# An antibody Fv against an HMA domain

## The starting interface

The starting design is an antibody Fv modelled against an HMA domain-containing protein from Actinomycetaceae, possibly a single domain of it. All structures and binding effects described here are predicted, not measured.

Target sequence: MANIDLDVKGMTCGHCVMSVTEELSEIGTVESVNVDLSGNADVASKVHVSTTGDVSDDELRDAIVEAGFELAGINR

Starting design: VH: QVQLQQWGAGLLKPSETLSLTCAVYGGSSSNVLYSWIRQPPGKGLEWIGEIYDNGITNYNPSLKSRVTMSVDTSKNQFSLKVSSVTAADTAVYFCARRDIESSERQVWGKGTTVTVSS VL: QSVLTQPPSASGTPGQRVSISCSGSSSNIGSSNVWWYQQLPGTAPKLLIFRNKKRPSGVPDRFSGSKSGTSASLAISGLRSEDEADYYCAAFDNSLIELVFGTGTKVTVL

Modelled complex:
């Protein structure tokens, strides 16, 4: 359906990738998640989200905040 | 079906460097997390560290100064080095692989027994 | 060295229920998902429970997990002789930035 790219700050390690992926995958319309991890908390990692239906900016932000990180950008 | 095979020298002298390699057969090389875990004789599990598929590492703070992990995506292998070993590093060393999107998919190697002579 | 606390042993007779506690802190169990592993003698650990209470494919539903506050529990109902093994909990510690294993529990089937 659609691909959404997220800029996420605060991700330093592979466990961070796991945490973000788990929270985003709880959103029913999210099909897959792939992370280009920066490894530096001040440099945004790119989070590629594939969706089967609509996902709101608030749903994306809530998932990133729940995982413990900062959503710095959304590219639709 | 993902399988892991691990190898490396099993008998070391104090001050030597432990070097282990784990080969991955099957499965994706992207969006995966590789790790090493050790278990001293008769004791519990100790996490050594993890490496994401792009090479970014996170190590056990108590071991961090002596540990280096790496991944070779062209060979589908990842490795562990522990410098300046002592008898306290004697353990069975396991490699493991986690699929990030299917966190229930974890595969462990069979273990490599490493003995550091006293 | 950070560690999650488990009882060193637990036992039951076939068909009974055995529970294993796992005690941590707000920086690990209190803020991260709990994993449970079974280690049969002479083998590598096998994942039993992920995300606190979910079972991987192939794990019988007589294994169940739960989490409350800074503690977690693994329950084995309908105990069988093949359940005799060591069991470990694990959780990521967000303060130390490391994965922490529990001290391990040896389950004996009487």
């Amino acid at each position: 359906m659609a691909n959404i790219d997220l800029d996420v700050k605060g991700m330093t390690c592979g466990h961070c990738v796991m945490s973000v992926t788990e929270e985003l995958s709880e959103i029913g319309t999210v099909e897959s998640v792939n992370v280009d991890l920066s490894g530096n908390a001040d440099v945004a990692s790119k989070v590629h989200v594939s969706t089967t239906g609509d996902v709101s900016d608030d749903e994306l932000r809530d998932a990133i905040v729940e995982a413990g990180f900062e959503l710095a950008g959304i590219n639709r | 079906q993902v399988q892991l095979q691990q190898w490396g020298a099993g008998l070391l002298k104090p001050s030597e460097t432990l070097s282990l390699t784990c080969a991955v057969y099957g499965g994706s090389s992207s969006n995966v997390l590789y790790s090493w875990i050790r278990q001293p004789p008769g004791k519990g599990l100790e996490w050594i560290g993890e490496i994401y598929d792009n090479g970014i590492t996170n190590y056990n703070p108590s071991l961090k100064s002596r540990v280096t992990m790496s991944v070779d995506t062209s060979k589908n292998q990842f490795s562990l080095k522990v410098s300046s070993v002592t008898a306290a590093d004697t353990a069975v060393y396991f490699c493991a692989r986690r699929d990030i999107e299917s966190s229930e998919r974890q595969v462990w190697g069979k273990g490599t027994t490493v003995t550091v002579s006293s | 060295q950070s560690v999650l606390t488990q009882p060193p042993s637990a036992s039951g007779t076939p068909g009974q229920r055995v529970s294993i506690s796992c005690s941590g802190s707000s920086s690990n169990i209190g803020s991260s998902n709990v994993w449970w592993y079974q280690q049969l003698p002479g083998t590598a650990p096998k994942l039993l429970i992920f995300r606190n209470k979910k079972r991987p494919s192939g794990v019988p539903d007589r294994f169940s997990g739960s989490k409350s506050g800074t503690s977690a529990s693994l329950a084995i109902s309908g105990l069988r002789s093949e359940d005799e093994a060591d069991y470990y909990c694990a959780a990521f510690d967000n303060s130390l930035i490391e994965l922490v294993f529990g001290t391990g529990t040896k389950v004996t089937v009487l």

Binder residues carry H: (heavy chain) or L: (light chain), and target residues have no prefix. Numbering is sequential along each chain.

CDR-H2 spans the target's C13–V17 stretch and its L37–G39 loop. CDR-H3 covers helical V17, M18 and T21 and joins CDR-H1 in hydrogen bonding to the strand backbone at V33. The light chain meets C13, H15, M18 and the acidic pair E22 and E26.

## The helix face and its surroundings

Round 1 introduces H:S103L/L:N94R. H:S103 in CDR-H3 only grazes E22, and L:N94 in CDR-L3 has no stable contact. The variant ranks higher and becomes the incumbent. The leucine rests against T21 and E22, and the arginine hydrogen bonds to the backbone of E66 and A67, although H:E101 loses its bond to V33. Better helix coverage, the new bonds or both may be responsible.

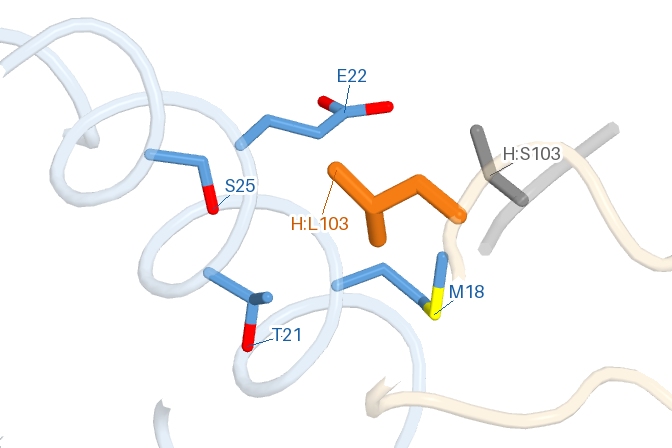
H:S103L near M18, T21 and E22, with the old side chain gray, the new one orange and target residues blue. Dashes in these pictures mark polar contacts in a single prediction; some don't hold up in repeat predictions, and the text doesn't count them.

Round 2 tests H:L33I/L:R51L. H:L33 lies against G14 and M18, while L:R51 bonds to the E22 backbone and forms a salt bridge with E26. This pair ranks far lower and is dropped. The isoleucine keeps the same partners, but L:L51 offers E22 only nonpolar contact, and L:N33 loses its hydrogen bond there. Poorer polar pairing at E22 or awkward branching beside G14 could explain the fall.

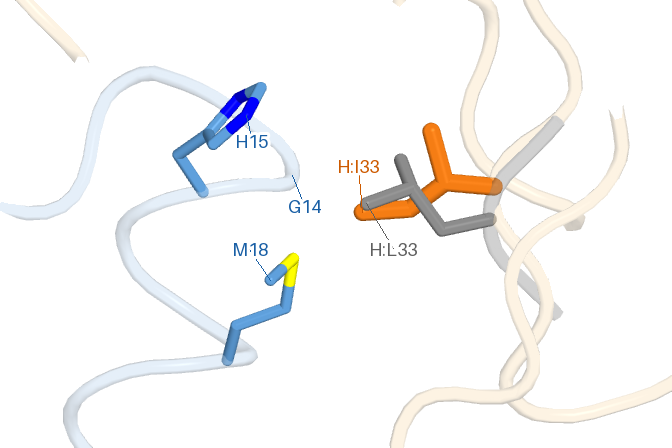
H:L33I beside G14, H15 and M18.

In round 3, H:L33Y/H:I56L changes the leucine over G14 and M18 and the CDR-H2 isoleucine along L37, S38 and G39. The result ranks far below the incumbent. Its pose is too uncertain for contacts to be assigned. Tyrosine may be too bulky near G14, but this is conjecture.

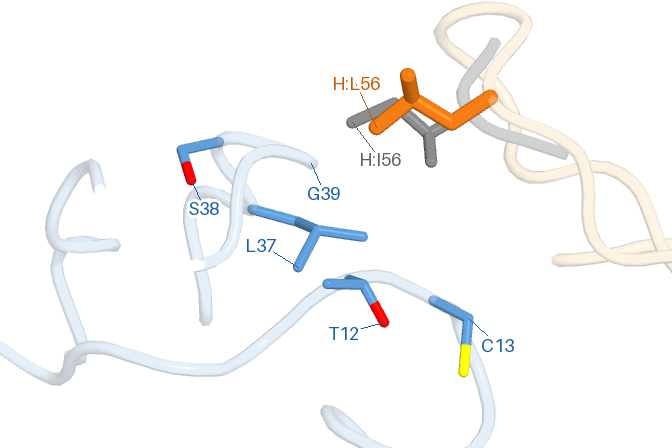
H:I56L beside L37, S38 and G39.

Round 4 makes H:R98W/L:R94S, replacing arginines that touch M18 and the E66–A67 backbone, respectively. The ranking hardly moves, and the incumbent stays. Tryptophan keeps the M18 contact, serine leaves the target, and H:E101 regains its V33 bond. Neither arginine appears essential, though opposing effects could cancel.

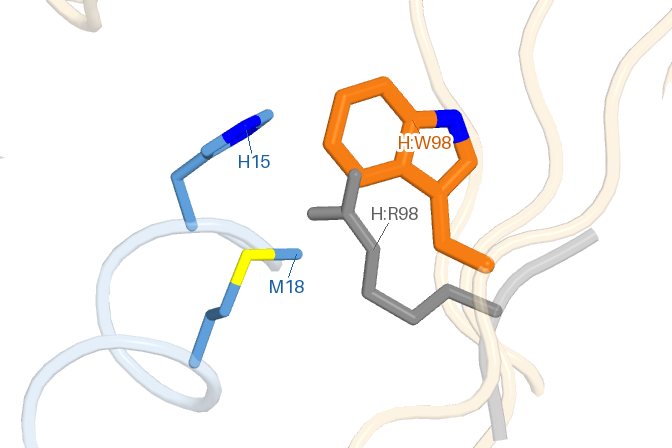
H:R98W near H15 and M18.

Round 5 brings H:D53N/H:R98T. H:D53 in CDR-H2 has no lasting target partner, and H:R98 leans on M18. Ranking higher, this design takes over as incumbent. H:N53 remains out of contact, H:T98 only brushes M18, and the bond from H:E101 to V33 returns. That bond also returned in round 4 without a gain, so the contacts offer no clear explanation.

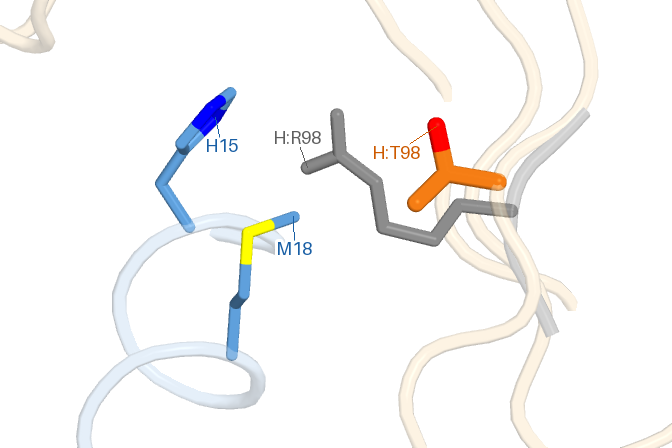
H:R98T near H15 and M18.

## The strand edge and adjoining loops

Round 6 applies H:N31D/H:L103K. H:N31 in CDR-H1 bonds to the V33 backbone, and H:L103 now sits against M18 and E22. The variant ranks lower and is set aside. The aspartate bonds to N34 and the V35 backbone instead, while the lysine disengages. Lost nonpolar cover on the helix or the shifted strand bonding may outweigh a new salt bridge from H:R105 to E22.

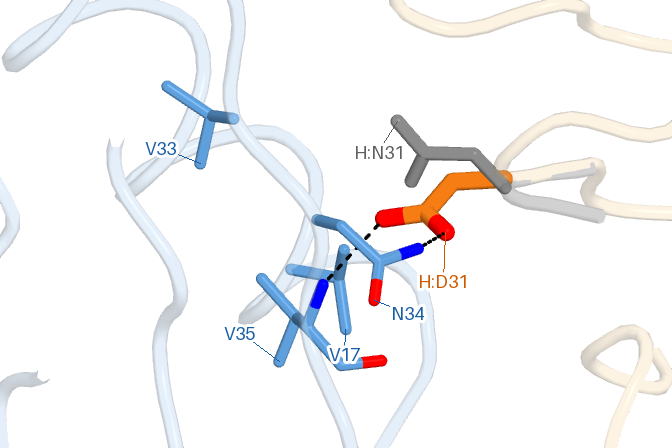
H:N31D alongside V33, N34 and V35.

In round 7, H:I56V/H:S102N alters the isoleucine touching L37, S38 and G39 and a CDR-H3 serine with no regular contact. It ranks higher, and both mutations are carried forward. Valine retains L37 and G39, H:N102 stays off the target, and H:E50 and L:L99 lose packing against H15. No added contact accounts for the gain, which might reflect loop conformation.

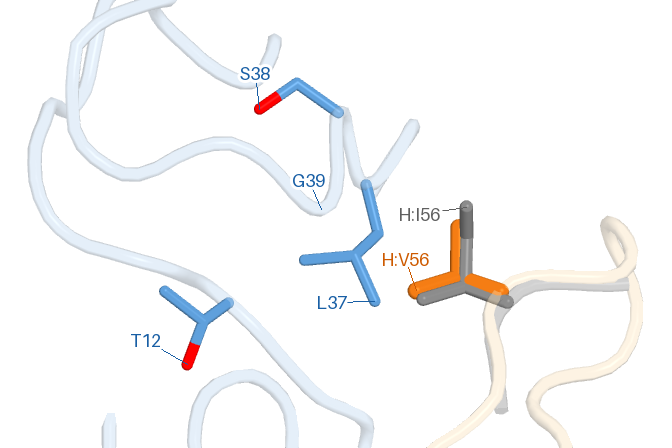
H:I56V next to L37, S38 and G39.

Round 8 examines H:E101Q/L:F92Q. H:E101 contacts S32 and V33 and bonds to the V33 backbone, while L:F92 covers C13 and H15. The pair ranks lower, leaving the incumbent in place. H:Q101 keeps the bond but loses packing with V33, and L:Q92 reaches only H15. Removing the aromatic ring is a plausible cost, even though L:I97 picks up C13, but the looser strand contact may also matter.

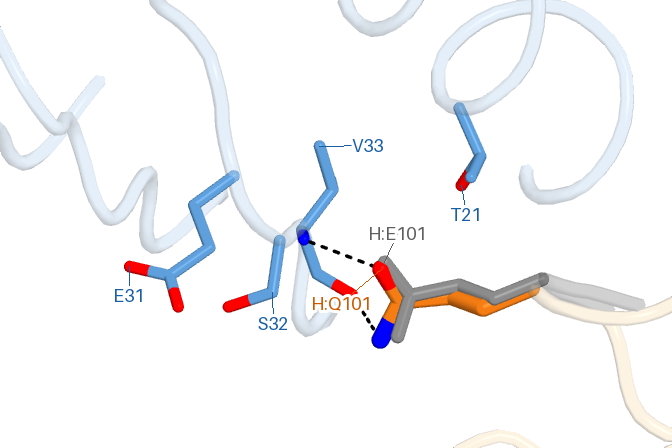
H:E101Q near T21, S32 and V33.

## The acidic patch and the rim

Round 9 tries L:R51S/L:I97F. L:R51 in CDR-L2 touches E22 and pairs with E26, and L:I97 skims T12 and C13. The design ranks about level with the incumbent and is not adopted. Serine hydrogen bonds to E22, while phenylalanine scarcely reaches T12. The E26 salt bridge seems dispensable, at least when this position stays polar.

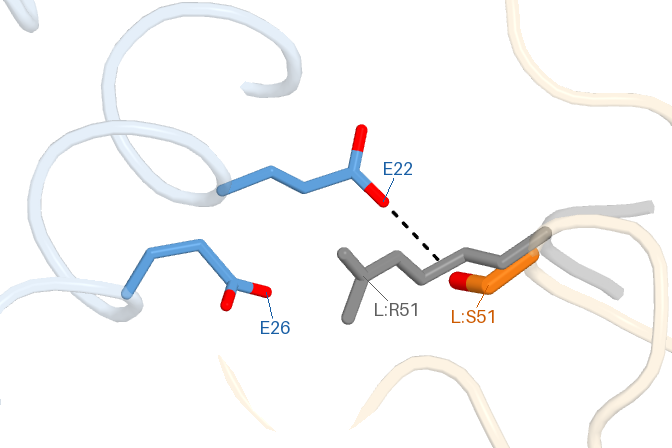
L:R51S with E22 and E26.

Round 10 uses H:V56I/L:I97P, exchanging the valine on L37 and G39 and the isoleucine at the fringe of T12 and C13. With the rank essentially unchanged, the incumbent remains. H:I56 recovers S38, and the proline makes no persistent contact. This cautions against crediting valine alone for round 7.

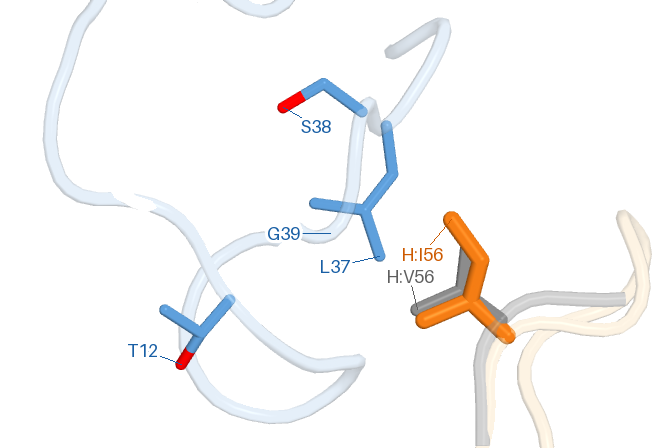
H:V56I next to L37, S38 and G39.

## Backbone contacts and their helical neighbours

Round 11 introduces H:N31H/H:N58I. H:N31 bonds to the V33 backbone, and H:N58 abuts C13. The variant ranks far lower and is discarded. Histidine bonds to N34 instead, and isoleucine still meets C13. H:E50 also loses its H15 backbone bond, and H:E101 its packing on the strand. Either replacement may disturb the fit of nearby polar anchors.

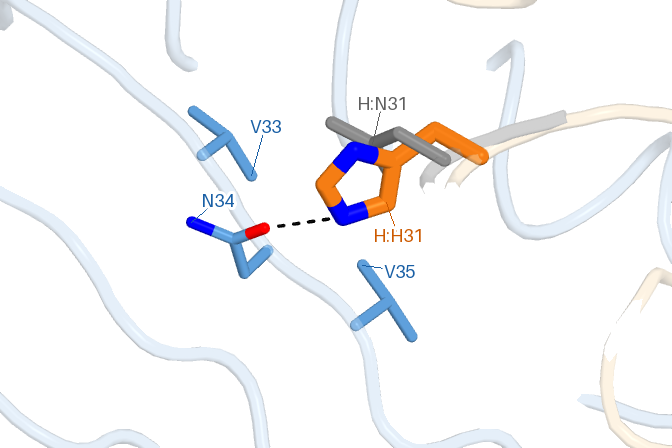
H:N31H alongside V33, N34 and V35.

Round 12 makes H:Y52P/L:N33S. H:Y52 lies across V17 and L37 and bonds to the V35 backbone, while L:N33 bonds to E22. The rank falls far lower, so neither is kept. Serine preserves the E22 bond, but proline touches only G14, and both H:N54 and H:V56 lose L37. These losses point toward the proline disrupting CDR-H2, although it is not tested alone.

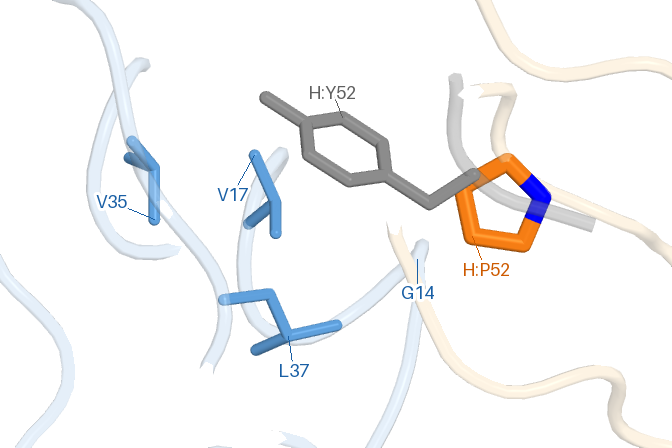
H:Y52P among G14, V17, V35 and L37.

In round 13, H:S29T/L:R51K changes a CDR-H1 serine without firm target contact and the arginine spanning E22 and E26. The two designs rank about equally, and the incumbent stands. Threonine gains no partner, while lysine forms a salt bridge with E22. As in round 9, the acidic patch appears to accept different polar partners.

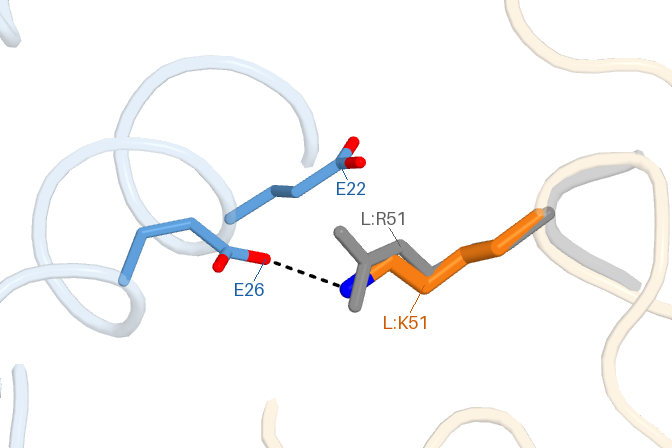
L:R51K with E22 and E26.

Round 14 tests H:L33I/H:I100R. H:L33 now contacts G14, and H:I100 in CDR-H3 nestles against V17 and T21. This combination ranks far lower and is rejected. H:I33 adds M18, and the arginine keeps its neighbours while bonding to T21 and the V33 backbone. However, H:E101 loses its hold on S32 and V33, suggesting that arginine displaces it. H:L33I, shared with round 2, is also suspect.

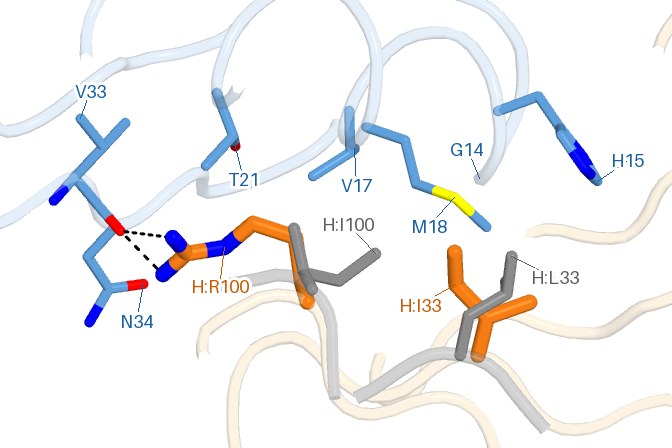
H:I100R and H:L33I with G14, V17, M18, T21 and V33.

Round 15 applies H:E50H/H:N58Y in CDR-H2. H:E50 hydrogen bonds to the backbone and side chain of H15, and H:N58 touches C13. The design ranks far lower than the incumbent, which is retained. The new histidine contacts C13, G14 and H15 but bonds to the G14 backbone instead, while tyrosine stays on C13. A carboxylate probably suits the exposed amides at this helix start better, and a larger residue at H:58 may crowd the site.

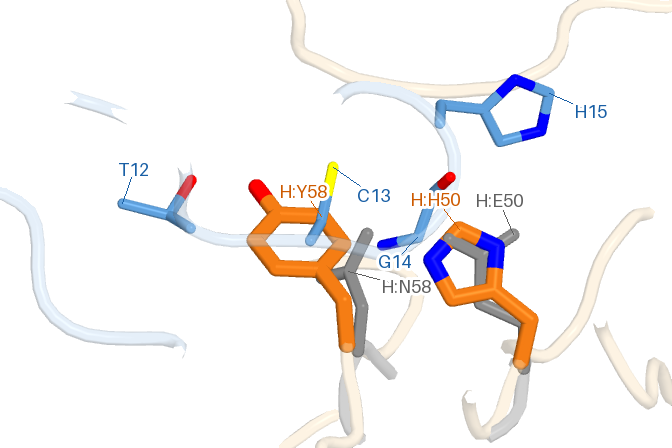
H:E50H and H:N58Y around T12, C13, G14 and H15.

## The whole interface

The best design is the incumbent from round 7, carrying H:D53N/H:I56V/H:R98T/H:S102N/H:S103L/L:N94R. It ranks far higher than the start in predicted binding, and its interface is modelled with confidence.

Final design: VH: QVQLQQWGAGLLKPSETLSLTCAVYGGSSSNVLYSWIRQPPGKGLEWIGEIYNNGVTNYNPSLKSRVTMSVDTSKNQFSLKVSSVTAADTAVYFCARTDIENLERQVWGKGTTVTVSS VL: QSVLTQPPSASGTPGQRVSISCSGSSSNIGSSNVWWYQQLPGTAPKLLIFRNKKRPSGVPDRFSGSKSGTSASLAISGLRSEDEADYYCAAFDRSLIELVFGTGTKVTVL

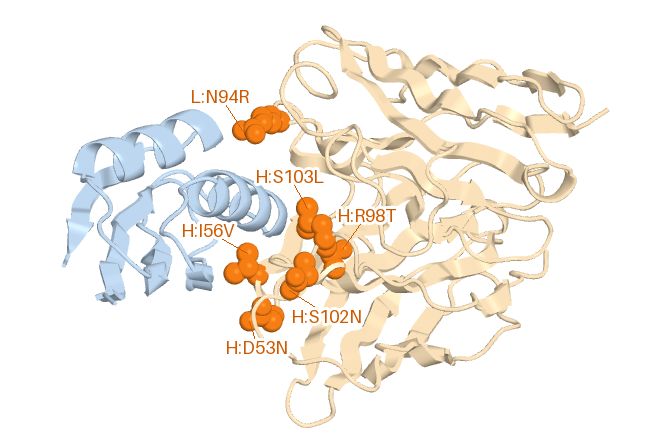
The final complex, with the target pale blue, the binder pale orange and side chains that differ from the start as orange spheres.

The predictions favor a binder that combines hydrogen bonds to exposed target backbone with nonpolar cover on the helix. Because mutations come in pairs, each positional preference is an inference. The apparent anchors are glutamate at H:50 for H15, tyrosine at H:52 for V17, V35 and L37, and asparagine at H:31 with glutamate at H:101 for V33. The favored nonpolar residues are leucine at H:33 over G14, isoleucine at H:100 on V17 and T21, leucine at H:103 near M18, and phenylalanine at L:92 against C13 and H15.

There is more latitude at H:56, which takes valine or isoleucine, and at H:98, which needs no large side chain. Beside E22, L:51 accepts arginine, lysine or serine. The predictions disfavor designs with leucine at that position, positive charge at H:100 or H:103, proline at H:52, isoleucine or tyrosine at H:33, or bulky hydrophobic residues at H:58. They also favor preserving the established backbone bonds over adding contacts that displace them.